Scientist: The target is GrdX, a protein from Clostridia. What is the site like?

Colleague: It combines a helical face with neighbouring loops, and our 71-residue minibinder meets it with two helices and an N-terminal loop. All the structures and changes in binding here come from computation, with nothing measured.

Scientist: The target sequence is: MGHPFRCITNNPMLIDRGFTDLEYYETDVLELFRVVFQKVNCGYRLLTHPLTGSIRPDITPYKTVLLSGTAGTIDMESVTLIGKAIRYAEDLYRLRDIPVYKKWGKAAREDFQLIDLSIIERALEVEEMGK

The starting binder is: SLLAPLSVEGIKESVLHISKVLLKRKGNARLVFGIVMESVRDFVKTFFTEDERKELYEFLDEVEKEFYRRQ

The predicted pose of the binder on its target:
Amino acid sequence: MGHPFRCITNNPMLIDRGFTDLEYYETDVLELFRVVFQKVNCGYRLLTHPLTGSIRPDITPYKTVLLSGTAGTIDMESVTLIGKAIRYAEDLYRLRDIPVYKKWGKAAREDFQLIDLSIIERALEVEEMGK
Amino acid sequence: SLLAPLSVEGIKESVLHISKVLLKRKGNARLVFGIVMESVRDFVKTFFTEDERKELYEFLDEVEKEFYRRQ
């Protein structure tokens, strides 16, 4: 990617992948979305949709969201998108009995990590080809 | 833009991508694939119209058939 961006993730598989501005949070997806919401309200724009991949936040333990590298005026599309993602995750989390990461064994958790990483790598690859 | 709207085409691309990723995995790919596809069906039910859902469910059925055939 030719422009700076910020990477907000709870996926440990991203840690040593060479991202310049990676923020790693050891949290569930709902709390990760709340971090993203705070950053959007500071003027950072969403570069990826928080629900990209169409996997429910009460199924996958892992999510990565890309934000603009610099803050500007508040982007209302970003506010709306992350707000909807939070409400969706809140509704689903009310129905669950255990933390999402505890639903899966190690192998399945690693598969969910790989899916999340692959979605982000695909998004970055598409942007490069579009230039 | 890296923002992909939640659209019929966006769901199809995501599902095909995830299917390809999981086909390369050993061992647990069948379990996780089944879980993902059920999650996507629920997601589609939540965010898409009846007509869009019919199209997406037909597509998801085709992806599932191909995945299990190649496994």

How does the binder fare with N28W+F43H+F47I?

Colleague: Asn28 grazes target Asp111, while both phenylalanines rest on target Leu51 and Tyr88. The design ranks about the same, so the start remains the current lead. Trp28 makes only glancing contact, His43 hydrogen-bonds to target Ser54, and Ile47 disengages, so gains and losses may cancel.

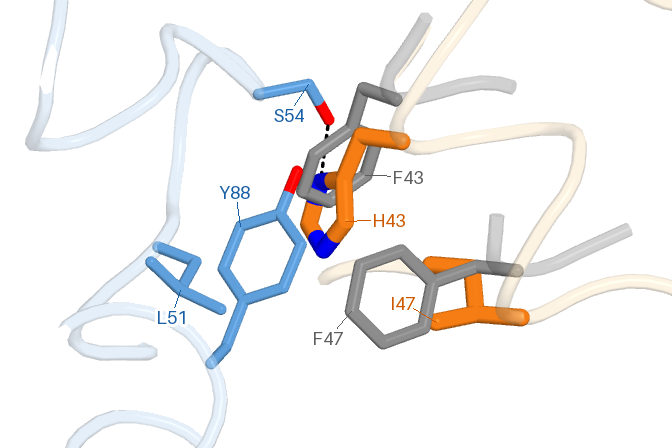
F43H+F47I near target Leu51, Ser54 and Tyr88, with old side chains gray, new ones orange and target residues blue. Dashes in these pictures mark polar contacts in a single prediction; some don't hold up in repeat predictions, and the text doesn't count them.

Scientist: What about I18G+N28E?

Colleague: Ile18 lies against target Gly53, Ile55 and Ile115, while Asn28 is peripheral. This ranks worse. Gly18 has no lasting contact, and Glu28 only skims the target. Glycine probably leaves a cavity and loosens the first helix, though neither mutation is isolated.

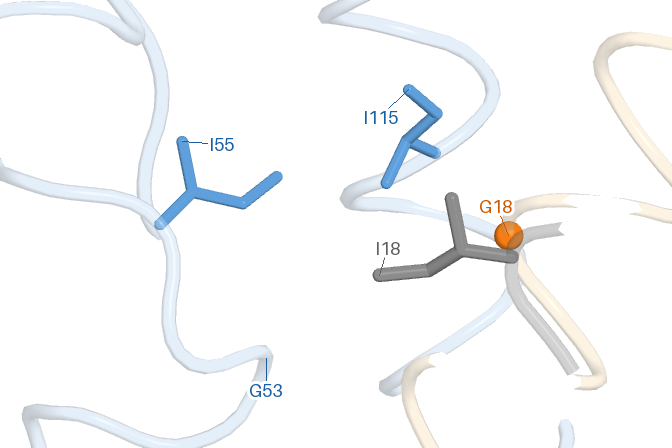
I18G beside target Gly53, Ile55 and Ile115.

Scientist: And L3Y+V32Y+S39F?

Colleague: Leu3 pairs its backbone with target Leu47, Val32 meets target Ala108, Asp111 and Phe112, and Ser39 hydrogen-bonds to the backbone of target Arg56. The design is predicted to bind far more weakly. Tyr32 bonds to Asp111, but Tyr3 detaches, Phe39 loses serine's bond, and the binder shifts. Three added rings may overcrowd the interface.

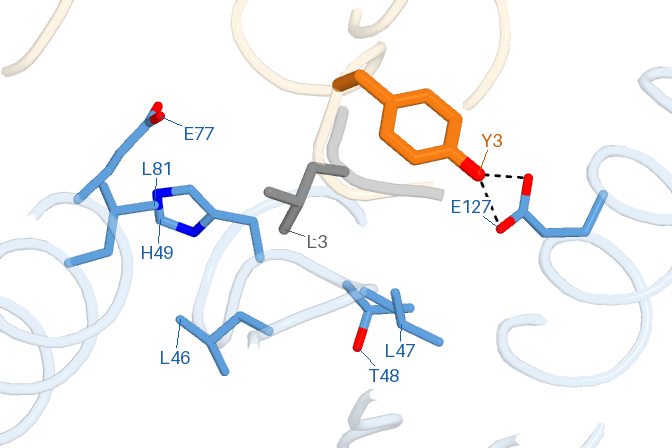
L3Y with target Leu46, Leu47, Thr48 and His49.

Scientist: What does E13D do?

Colleague: Glu13, on the first helix, forms a salt bridge with target Arg122. The ranking is essentially unchanged, and the current lead stays. Asp13 keeps the bridge, suggesting that either length of acid serves.

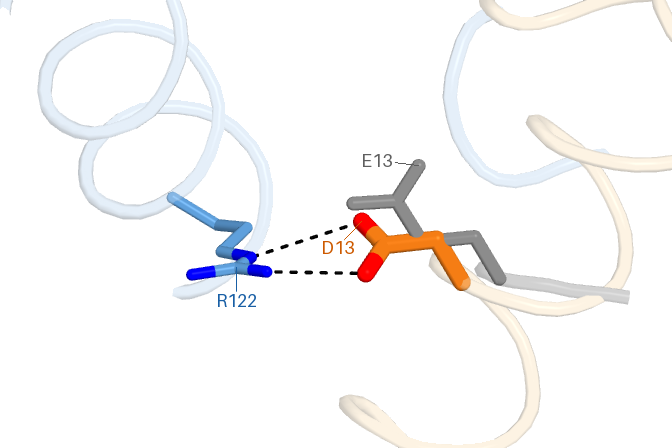
E13D opposite target Arg122.

Scientist: How about S1R+L3Q+V36M?

Colleague: Ser1 brushes target Glu127, Leu3 lines the target loop around Leu47, and Val36 touches target Ile55. This ranks about level and is not kept. Arg1 and Gln3 hardly engage, while Met36 still meets Ile55. Binder Leu2 finds new contacts, which may compensate.

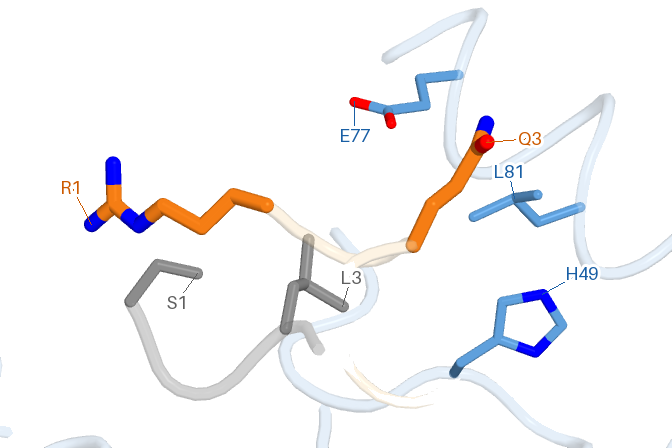
L3Q+S1R near target His49, Glu77 and Leu81, with the old binder overlaid on the new pose.

Scientist: And S14A+F43I?

Colleague: Ser14 skims target Gly53, and Phe43 covers target Leu51, Ser54 and Tyr88. Predicted binding hardly changes, so the current lead stands. Ala14 settles against Gly53, and Ile43 exchanges Leu51 for target Ile55 and Arg56, apparently an even trade.

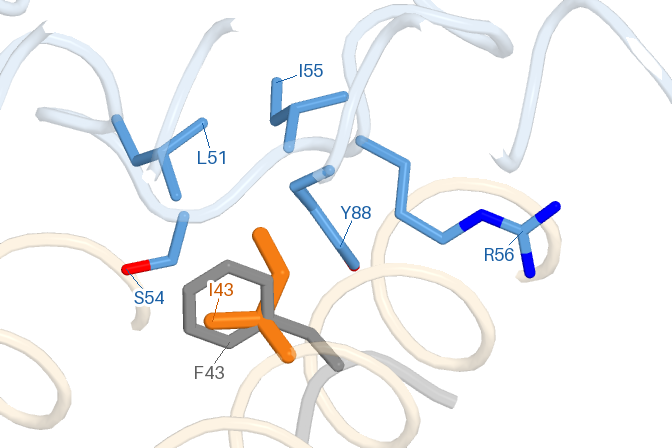
F43I among target Leu51, Ser54, Ile55, Arg56 and Tyr88.

Scientist: What happens with L2K+S39L+F47D?

Colleague: Leu2's partners include target Leu47 and Ala123, Ser39 bonds to the target backbone, and Phe47 meets target Leu51 and Tyr88. The design ranks far worse. Lys2 and Asp47 largely disengage, and Leu39 keeps contact without the hydrogen bond. Both the charges at hydrophobic spots and the missing hydroxyl could contribute.

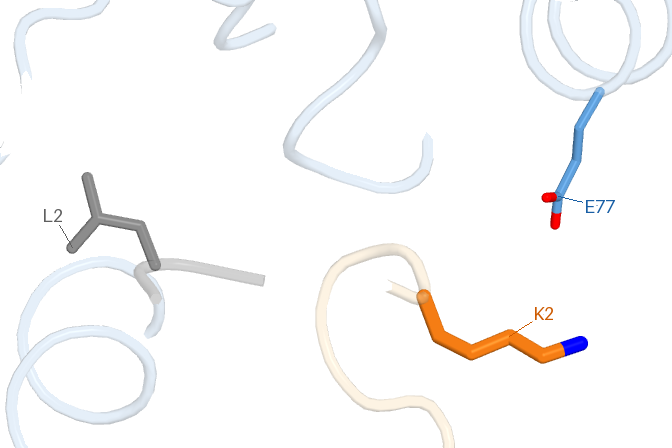
L2K near target Glu77, with the old binder overlaid on the new pose.

Scientist: What about I35V+V40Q?

Colleague: On the second helix, Ile35 touches target Trp104 and Val40 touches target Ser54. This ranks better and becomes the current lead. Val35 reaches target Ile59 as well as Trp104, and Gln40 hydrogen-bonds to the backbone of target Gly53 and Ser54. An amide suits exposed loop backbone, but either mutation could be responsible.

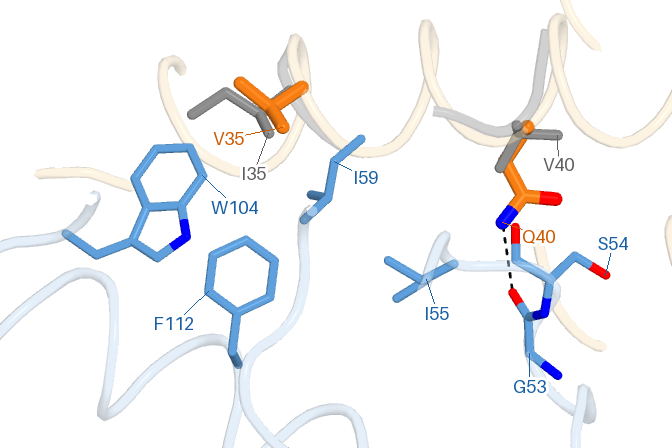
V40Q+I35V with target Gly53, Ser54, Ile59 and Trp104.

Scientist: And V35I+F43I?

Colleague: Val35 sits on target Ile59 and Trp104, and Phe43 on target Leu51, Ser54 and Tyr88. The design ranks alongside the current lead without replacing it. Ile35 keeps both partners, and Ile43 makes the same trade as before. Position 35 seems to accept either branched residue.

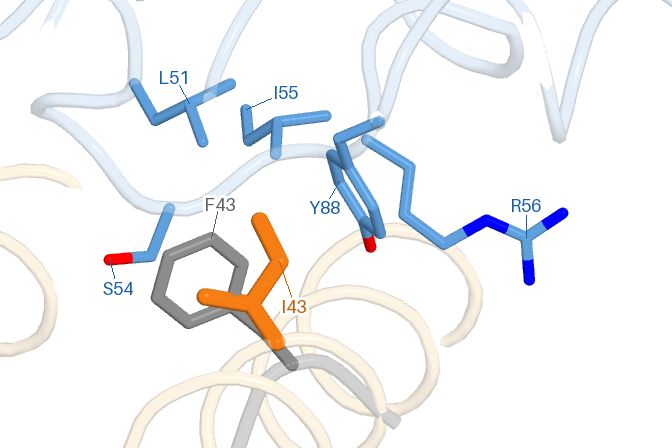
F43I beside target Leu51, Ser54, Ile55, Arg56 and Tyr88.

Scientist: What does Q40Y do?

Colleague: Gln40 holds those two bonds to the target loop. With tyrosine, the design is predicted to bind more weakly. Both bonds vanish, and Tyr40 only grazes target Gly53 and Ser54. The ring probably fits poorly where valine and glutamine can sit close.

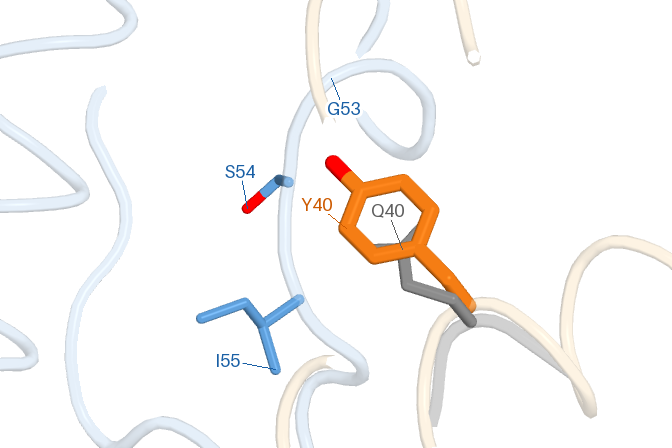
Q40Y near target Gly53, Ser54 and Ile55.

Scientist: How about L3F?

Colleague: Leu3 contacts target Leu46, Leu47 and Thr48. The ranking barely moves, so leucine stays. Phe3 reaches target Leu66, Leu124 and Glu127 while preserving the backbone bond to Leu47, which may explain the tolerance.

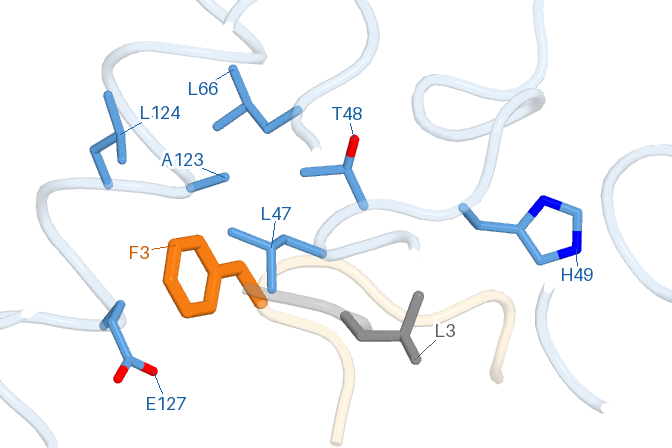
L3F among target Leu47, Leu66, Leu124 and Glu127.

Scientist: And L6V+I18Y+S39E?

Colleague: Leu6 leans on target His49, Ile18 on target Ile115 and Ile119, and Ser39 bonds to the target backbone. This ranks far worse. Tyr18 gains a hydrogen bond to target Gly53 and Glu39 a salt bridge with target Arg56, but serine's bond disappears and Val6 loosens. New polar contacts apparently cannot offset a poorer fit.

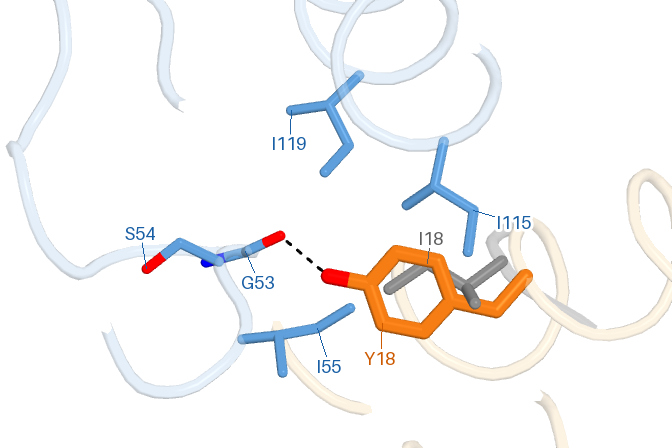
I18Y with target Gly53, Ile115 and Ile119.

Scientist: What about N28V+Q40V+F43I?

Colleague: Asn28 skims target Ala107, Ala108 and Asp111, Gln40 bonds to the target loop, and Phe43 covers target Leu51, Ser54 and Tyr88. Predicted to bind more tightly, this becomes the current lead. Val28 nestles against both alanines, Val40 gives up glutamine's bonds, and Ile43 reaches target Ile55 and Arg56. Since earlier designs with F43I rank level, nonpolar contact at 28 is a plausible cause, though it is not isolated.

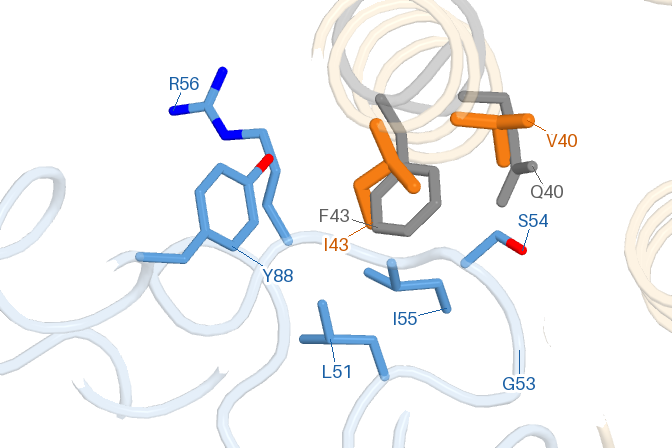
F43I+Q40V near target Gly53, Ser54, Arg56 and Tyr88.

Scientist: And L6T+V32N+V40Q?

Colleague: Leu6 touches target His49 and Leu51, Val32 meets target Ala108, Asp111 and Phe112, and Val40 rests on target Ser54. The design ranks far worse. Gln40 regains its bonds, but Thr6 and Asn32 lose their packing, and the binder's N-terminal loop sheds two backbone bonds. Making hydrophobic positions polar is the likely cost.

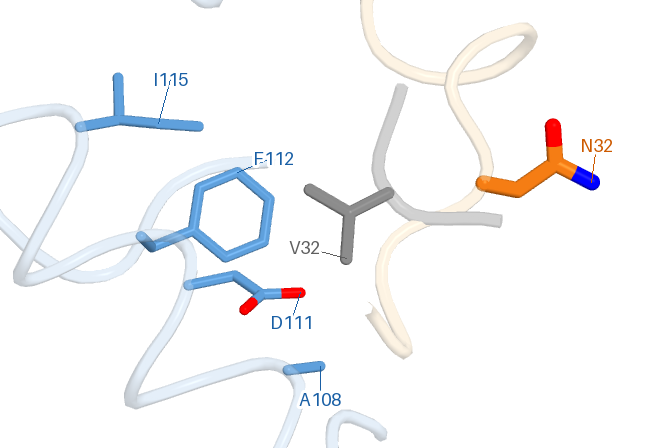
V32N beside target Ala108, Asp111, Phe112 and Ile115.

Scientist: What does H17I do?

Colleague: His17 lies against target Ser118, Ile119 and Arg122, hydrogen-bonding to the Ser118 backbone. The mutation ranks better and joins the current lead. Ile17 keeps all three partners without that bond, while binder Ser14 gains a bond to target Gly53 and binder Arg25 a salt bridge with target Glu110. Isoleucine may seat the first helix more snugly.

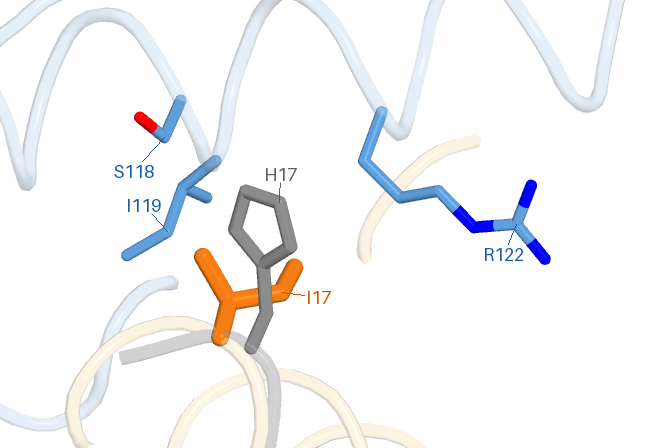
H17I against target Ser118, Ile119 and Arg122.

Scientist: How about S14M+I18Q+V21Y?

Colleague: Ser14 bonds to target Gly53, Ile18 touches target Ile55 and Ile115, and Val21 meets target Leu114 and Ile115. This is predicted to bind far more weakly. Gln18 takes over the Gly53 bond, Met14 reaches target Ile119, and Tyr21 keeps valine's partners. Those contacts explain little, though a buried amide or the lost salt bridge from binder Asp42 to target Arg56 may matter.

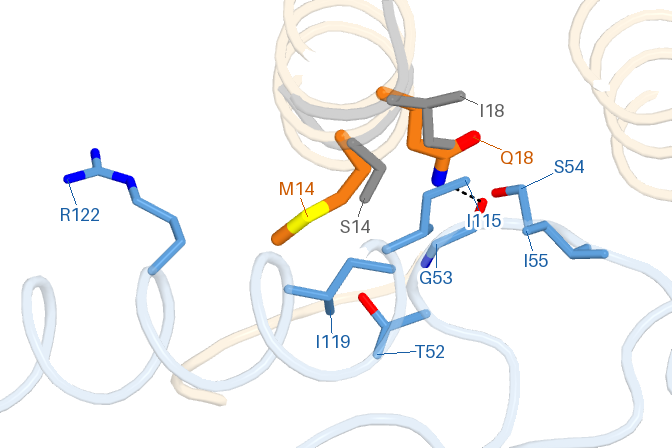
I18Q+S14M with target Gly53, Ile55, Ile115 and Ile119.

Scientist: And L22S?

Colleague: Leu22 rests on target Asp111 and Ile115. The design ranks worse. Ser22 makes no consistent contact, probably being too short and polar to cover Ile115.

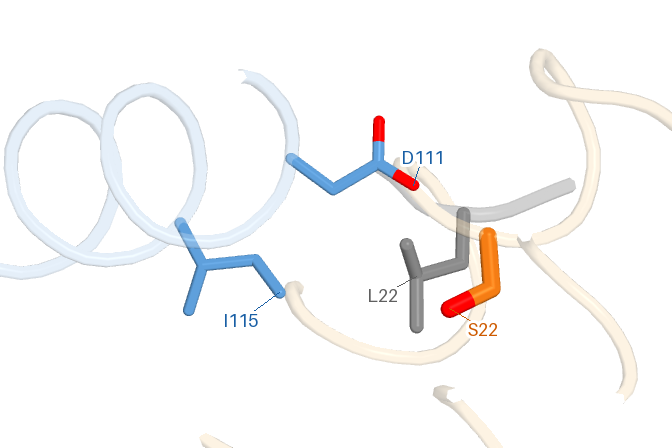
L22S near target Asp111 and Ile115.

Scientist: What about I43L?

Colleague: Ile43 contacts target Ser54, Ile55, Arg56 and Tyr88. The two designs rank about equally, and isoleucine stays. Leu43 keeps only Ser54 and Tyr88, suggesting that the other contacts are dispensable.

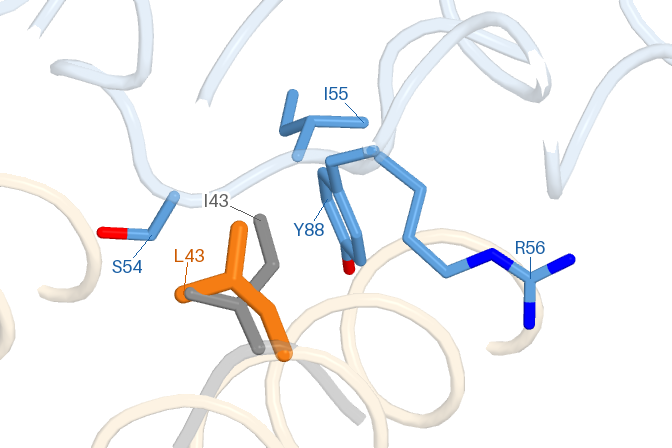
I43L among target Ser54, Ile55, Arg56 and Tyr88.

Scientist: Which design is best overall?

Colleague: The one carrying H17I+N28V+I35V+F43I. It ranks far better than the start, and its interface is predicted with confidence.

Its sequence is: SLLAPLSVEGIKESVLIISKVLLKRKGVARLVFGVVMESVRDIVKTFFTEDERKELYEFLDEVEKEFYRRQ

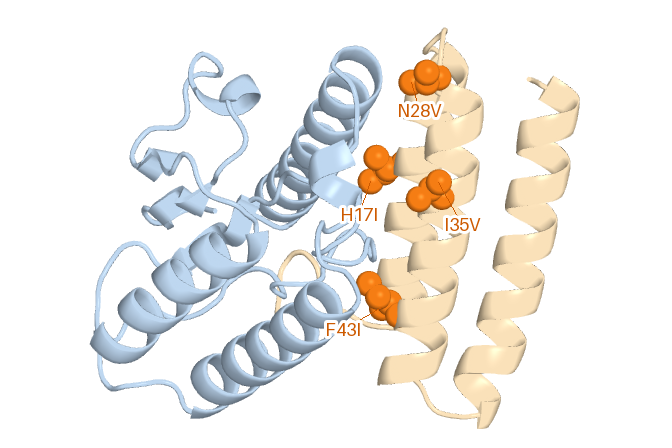
The final complex, with the target pale blue, the binder pale orange and side chains that differ from the start as orange spheres.

Scientist: So what does this target want from a binder?

Colleague: The predictions favor compact hydrophobic side chains against the target's helical face: binder Ile17, Ile18, Val21 and Leu22 along the stretch around target Ile115, and binder Val28 and Val32 near target Ala108. Single mutations support positions 17 and 22, while the others are inferred from combinations.

Against the target's loops, they favor leucines at binder positions 2 and 6, backbone pairing between those two positions and the target, a small hydrogen-bonding serine at 39, and valine or glutamine at 40. There is more freedom at 13, which takes either acid, at 35, which takes valine or isoleucine, and at 43, which takes several hydrophobic residues.

They disfavor tyrosine at 40 and serine at 22, along with designs that enlarge 39, replace Ile18 with glycine, glutamine or tyrosine, or make 32 bulky or polar. An extra hydrogen bond or salt bridge is not expected to rescue a design that gives up close hydrophobic fit.